# Replacements in a minibinder against a Rathayibacter homeodomain-like protein

A lone arginine stood out among the leucines, alanines and glutamates of the binding site on the target, a homeodomain-like domain-containing protein from Rathayibacter. The 91-residue minibinder faced this mostly helical surface with its first and third helices. All structures and binding effects here were predicted by a model, not measured in a laboratory.

Target sequence: MPRVKQTLTDEQTTRLRAAQRSLEDAEAELRDVVRDLLNEGASIRELAAAAEISTNTVQRWKRGE

Starting binder: SAALVYIKFFRVLIDFHRGFIFLASSPPSPAALASSFSSLASSFRSAVSRVAGLASSREMRERLERRARRVAERNRRILEEEVRKRERRAQ

The predicted pose of the binder on its target:
Amino acid sequence: MPRVKQTLTDEQTTRLRAAQRSLEDAEAELRDVVRDLLNEGASIRELAAAAEISTNTVQRWKRGE
Amino acid sequence: SAALVYIKFFRVLIDFHRGFIFLASSPPSPAALASSFSSLASSFRSAVSRVAGLASSREMRERLERRARRVAERNRRILEEEVRKRERRAQ
Repeated sequence: MPRVKQTLTDEQTTRLRAAQRSLEDAEAELRDVVRDLLNEGASIRELAAAAEISTNTVQRWKRGE
Repeated sequence: SAALVYIKFFRVLIDFHRGFIFLASSPPSPAALASSFSSLASSFRSAVSRVAGLASSREMRERLERRARRVAERNRRILEEEVRKRERRAQ
């Protein structure tokens, strides 16, 4: 698939920084909870389904990213 | 479990932020932007209610709902500023 430029303007970036930080925080929080459950022996497939992410992503998070 | 409720909640938050960033980055008219955000926020509120209803305690449900309200209000303020800016440019 060819690379598509999906860049925000400098002005749009400034206005959206709080939302982008909140997105990053929510992603980190999701990763942290999933890793905690993996450490408790939870199923990779069940966690992937609950978080709506791939099993490959869950396995990467189990390994430390 | 409580951890699974948090997982579902963070999924809902991620979807809202991604939708908001996409919407606020796109070029629609001020009226179309405002209308699309209203629809996004409504869907978010419904999804939060469903997930918060799975919470095992009142404290957890209220914590999730408070966080969702804070997030929606922040994004609303950002959106309103963008709408005002686009209205000024349209003169």

Each design was built on and compared with the baseline, the best design up to that point.

## Ala24Leu

Binder Ala24, in helix 1, rested against target Leu16. Relative to the baseline, predicted binding improved, and the replacement was kept. Leucine also touched Leu16, perhaps covering that nonpolar side chain more fully, and binder Ile78 gained contact with target Arg15.

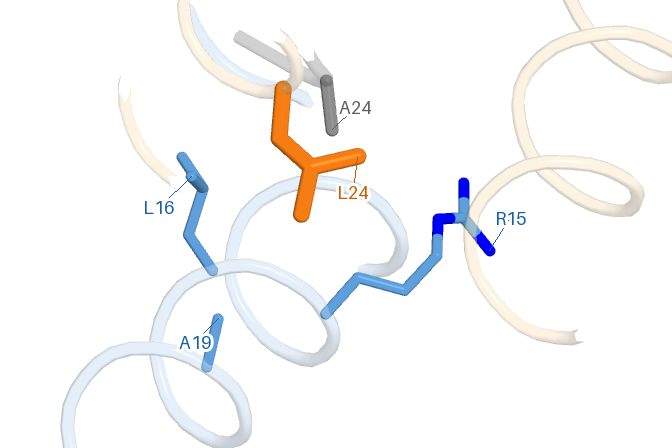
Ala24Leu, with the old side chain gray, the new one orange, and target Arg15, Leu16 and Ala19 blue. Here and below, any dashes link polar atoms that lie close in one sampled model; the text follows the consensus of the predictions, so the two can differ.

## Ile7His + Glu82Gln

Binder Ile7 sat among target Leu30, Val33, Val34, Ala50 and Ala51, while Glu82, in binder helix 3, formed a salt bridge with target Arg15. Modelled binding strength was far lower than the baseline's, and the pair was dropped. No reliable pose emerged. A polar ring in a nonpolar patch and the loss of a charge pair could both have contributed.

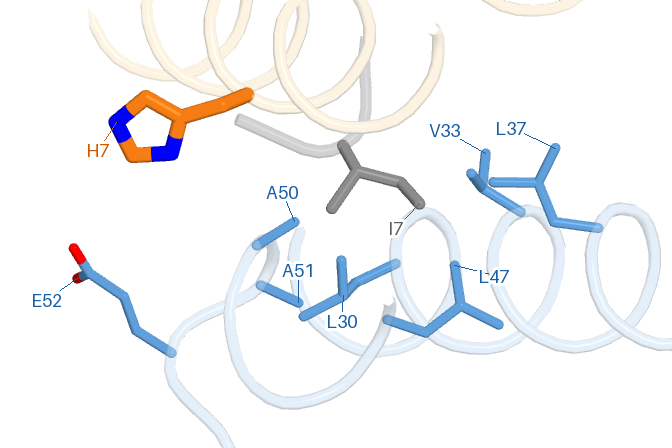
Ile7His with target Leu30, Val33, Leu37, Ala50 and Ala51.

## Glu82Ala + Lys85Glu

Binder Glu82 paired with target Arg15, while binder Lys85 held a like charge near that arginine. All told, this design was predicted to bind more strongly, and it became the baseline. Ala82 lay against Arg15, and Glu85 took over the salt bridge and hydrogen-bonded to target Thr9. Glu85 also sat near the negative target Glu11, which gained a salt bridge with binder Arg88. Better charge matching around Arg15 probably helped, though neither replacement was tested alone.

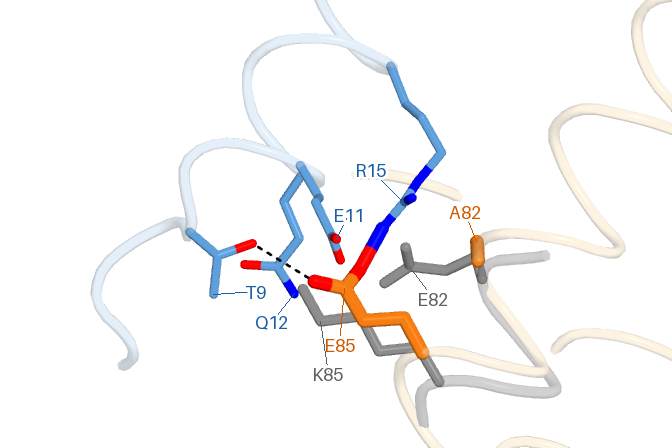
Glu82Ala + Lys85Glu with target Thr9, Glu11, Gln12 and Arg15.

## Leu24Pro

Binder Leu24 touched target Arg15 and Leu16. As a variant of the baseline, Leu24Pro was a far weaker predicted binder and was discarded. Proline made no lasting contact, and the binder adopted a different pose. Lacking a backbone amide hydrogen, proline may have disrupted the end of helix 1.

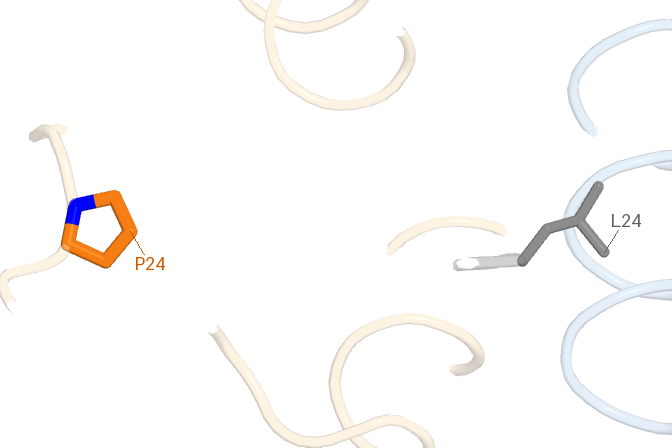
Leu24Pro, with the old binder laid onto the new pose.

## Arg11Tyr

Binder Arg11, in helix 1, hydrogen-bonded to the backbone of target Ala51 and Glu52. The variant showed much poorer computed binding and was rejected. Tyrosine lay against target Leu30 and Ile53 in a shifted pose, and binder Ile7 lost target Ala50. Arginine's hydrogen bonds had probably helped position the helix.

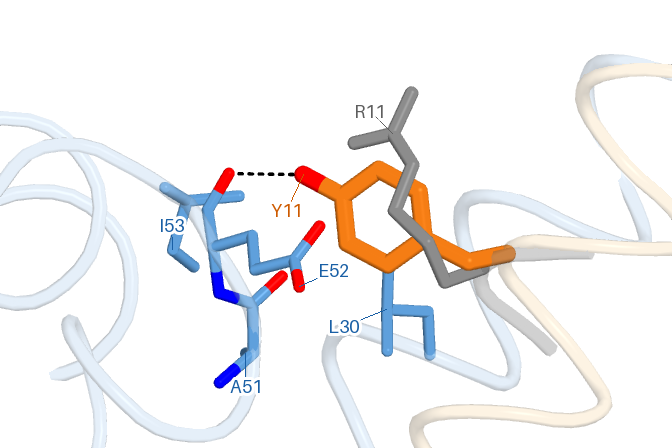
Arg11Tyr with target Leu30, Ala51, Glu52 and Ile53.

## Tyr6Lys

Binder Tyr6, early in helix 1, had no consistent target partner. Predicted binding remained about the same, so the baseline stood. Lysine found no partner either, which likely explained the result.

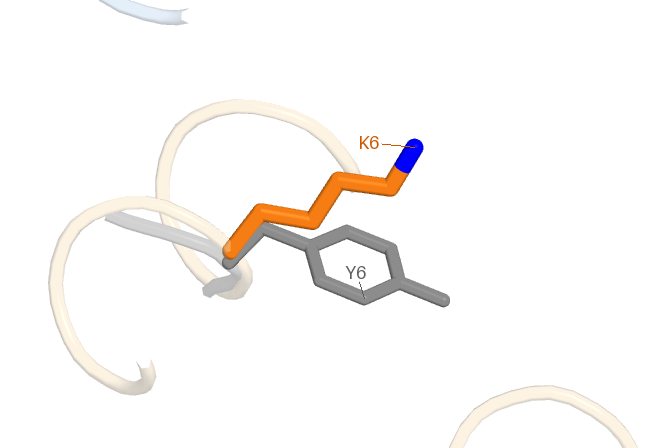
Tyr6Lys, with no target residue near enough to draw.

## Ile14Met

Binder Ile14, midway along helix 1, nestled among target Leu23, Ala26, Glu27 and Leu30. Modelled binding seemed level with the baseline, which was retained. Methionine reached the same residues, apparently an adequate nonpolar substitute, although binder Arg18 lost its salt bridge to target Glu27.

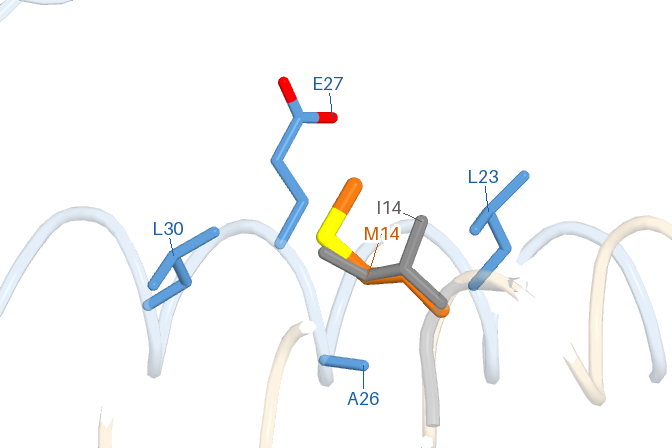
Ile14Met with target Leu23, Ala26, Glu27 and Leu30.

## Phe10Leu

Binder Phe10, in helix 1, lay against target Glu29, Leu30 and Val33. Overall, the variant was expected to bind more strongly and was carried forward. Leucine kept Glu29 and Leu30, while binder Tyr6 now touched Val33 and hydrogen-bonded to Glu29. Binder Lys8 reached target Ala50, and binder Arg11 lost its bond to the target Glu52 backbone. Removing the bulky ring may have let neighbours settle against the target.

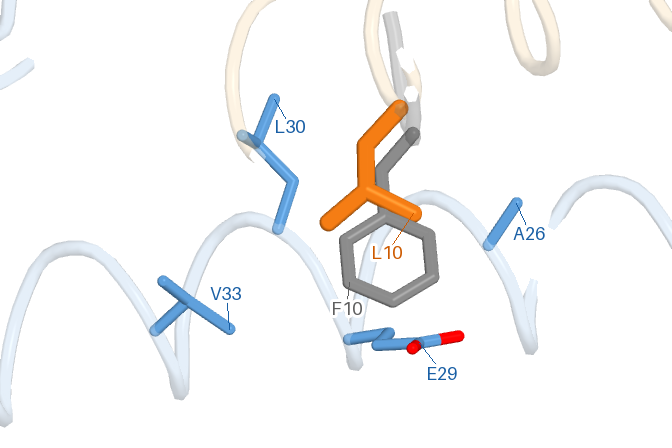
Phe10Leu with target Ala26, Glu29, Leu30 and Val33.

## Arg74Gln

Binder Arg74, in helix 3, hydrogen-bonded to target Ser22. Arg74Gln was about as effective a binder in the prediction and was not adopted. Glutamine made no regular contact, suggesting that the bond contributed little.

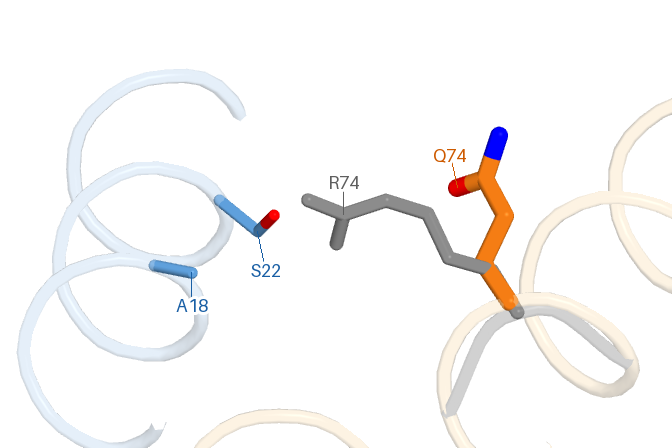
Arg74Gln with target Ala18 and Ser22.

## Ala82Leu

Binder Ala82 touched target Arg15. The variant showed essentially unchanged predicted binding, and alanine stayed. Leucine met target Gln12 instead, and binder Glu81 paired with Arg15, but the links from binder Glu85 to target Thr9 and binder Arg88 to target Glu11 disappeared. Gains and losses may have cancelled.

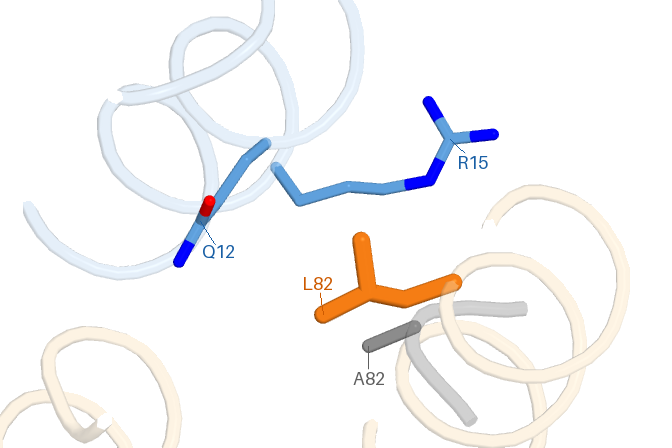
Ala82Leu with target Gln12 and Arg15.

## Ile7Val + Leu10Val

Binder Ile7 contacted target Leu30, Val33, Val34, Leu37, Ala50 and Ala51, and binder Leu10 met target Glu29 and Leu30. Computed binding held roughly steady, leaving the baseline in place. Val7 kept only Val33, Ala50 and Ala51, while Val10 kept both partners. Smaller aliphatic side chains apparently sufficed.

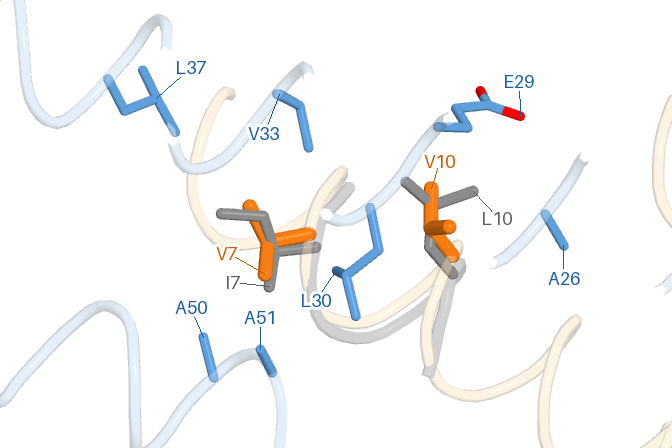
Ile7Val + Leu10Val with target Glu29, Leu30, Val33, Ala50 and Ala51.

## Leu4Ile

Binder Leu4 only grazed target Glu46, Leu47 and Ala50. Predicted binding strength was on a par with the baseline, so leucine remained. Isoleucine rested more fully on Glu46 and Ala50, perhaps too peripheral a gain to matter.

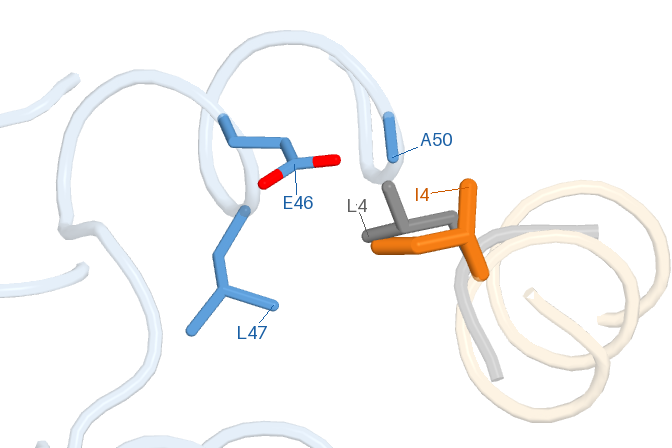
Leu4Ile with target Glu46, Leu47 and Ala50.

## Ile21Val

Binder Ile21, late in helix 1, touched target Ala19, Gln20 and Leu23. On balance, the variant was modelled to bind no differently and was set aside. Valine kept these partners, suggesting that the extra methyl group was dispensable.

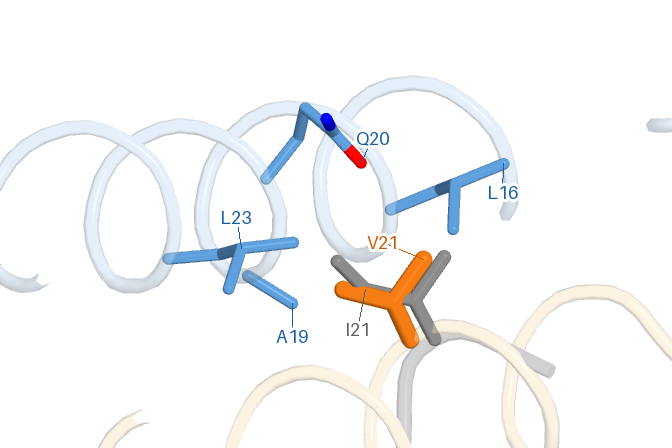
Ile21Val with target Leu16, Ala19, Gln20 and Leu23.

## Val51Ile

Binder Val51, in helix 2, had no persistent target contact. Val51Ile was a comparable predicted binder and was not kept. Isoleucine also stayed off the interface. Elsewhere, binder Leu13 gained target Ala26 and binder Ile7 lost target Val34, seemingly to little effect.

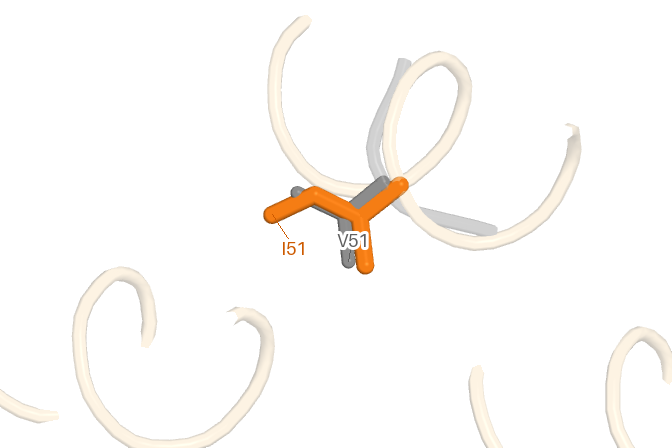
Val51Ile, with no target residue close enough to show.

## Ile7Tyr + Ala82Trp

Binder Ile7 occupied the nonpolar patch around target Val33, and binder Ala82 touched target Arg15. The design showed poorer predicted binding and was dropped. Tyr7 hydrogen-bonded to the target Ala51 backbone but lost target Val33, Leu37 and Ala50, while Trp82 met target Leu8 and Gln12 instead of Arg15. Either large ring could have been a poor fit.

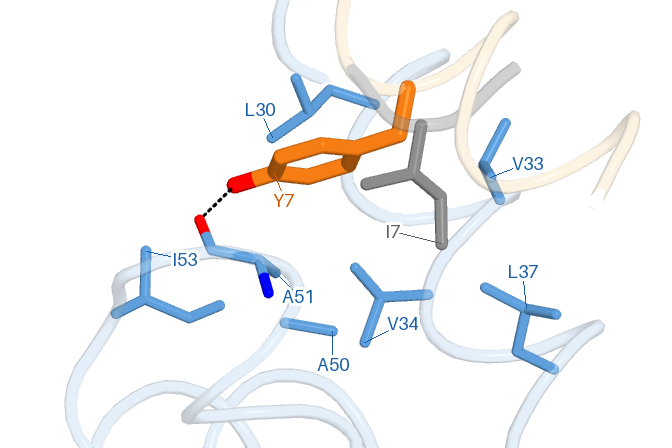
Ile7Tyr with target Leu30, Val33, Val34, Leu37 and Ala51.

## Ile14Val

Binder Ile14 touched target Leu23, Ala26, Glu27 and Leu30. Relative to the baseline, modelled binding hardly moved, and isoleucine stayed. Valine held only Ala26 and Glu27, but binder Leu10 gained target Val33, possibly compensating.

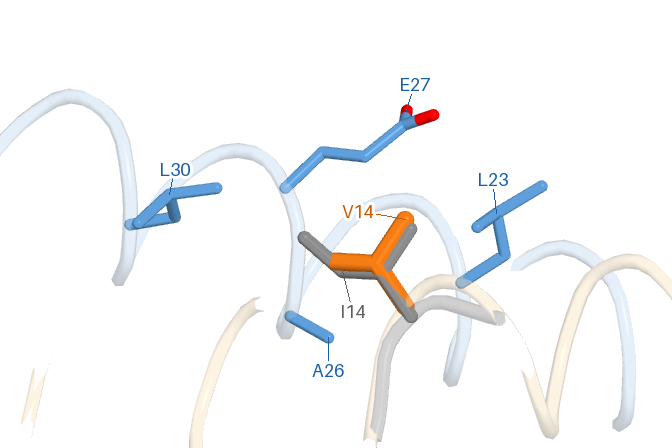
Ile14Val with target Leu23, Ala26, Glu27 and Leu30.

## Arg18Lys

Binder Arg18, in helix 1, lay along target Leu23 and formed a salt bridge with target Glu27. Expected binding strength seemed level with the baseline, which stood. Lysine kept Leu23 but lost the bridge, suggesting that this charge pair added little.

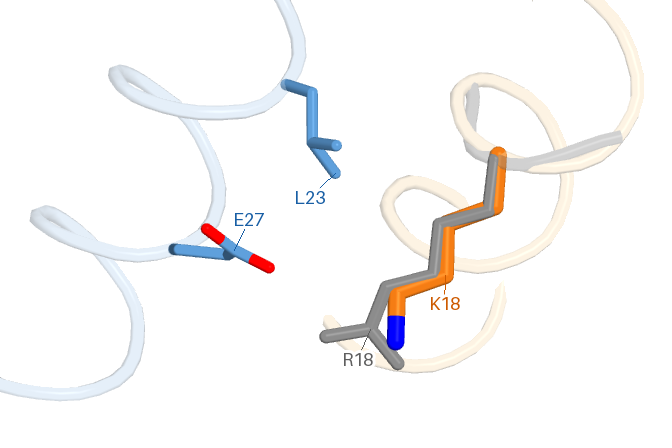
Arg18Lys with target Leu23 and Glu27.

## Arg89Glu

Binder Arg89, at the end of helix 3, brushed target Thr9 and Gln12. All told, the variant was predicted to bind much as before and was not adopted. Glutamate made similarly faint contact, probably too little for the charge reversal to matter.

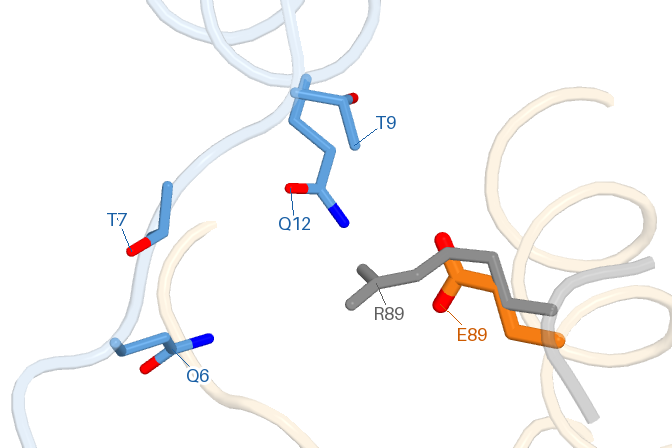
Arg89Glu with target Gln6, Thr7, Thr9 and Gln12.

## Phe10Leu + Ala24Leu + Glu82Ala + Lys85Glu

The best design carried these four replacements. It was predicted to bind far better than the start, with a confidently modelled interface.

Final binder: SAALVYIKFLRVLIDFHRGFIFLLSSPPSPAALASSFSSLASSFRSAVSRVAGLASSREMRERLERRARRVAERNRRILEEAVRERERRAQ

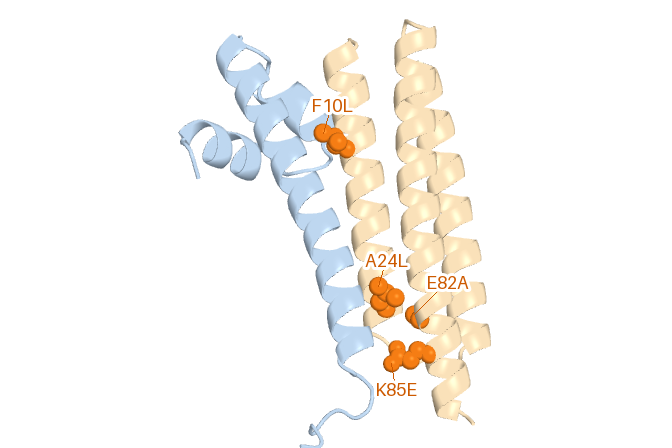
The final complex, with the target pale blue, the binder pale orange, and side chains that differ from the start as orange spheres.

The predictions favored an aliphatic stripe along binder helix 1, with positions 7, 10, 14 and 21 covering the target from Ala19 to Leu37, plus Ala50 and Ala51. Leucine outperformed phenylalanine at 10, and valine was tolerated at each of these positions. Leucine also beat alanine at binder position 24, although its contacts were not consistently present.

Among polar contacts, the predictions favored binder Arg11 against the target Ala51 backbone, and alanine or leucine at binder position 82 together with Glu85 near target Arg15. The polar bonds from binder Arg18 and Arg74 appeared dispensable. The replacements to avoid were proline at 24, tyrosine at 11 and, less certainly, histidine or tyrosine at 7, which were tested only alongside changes at 82.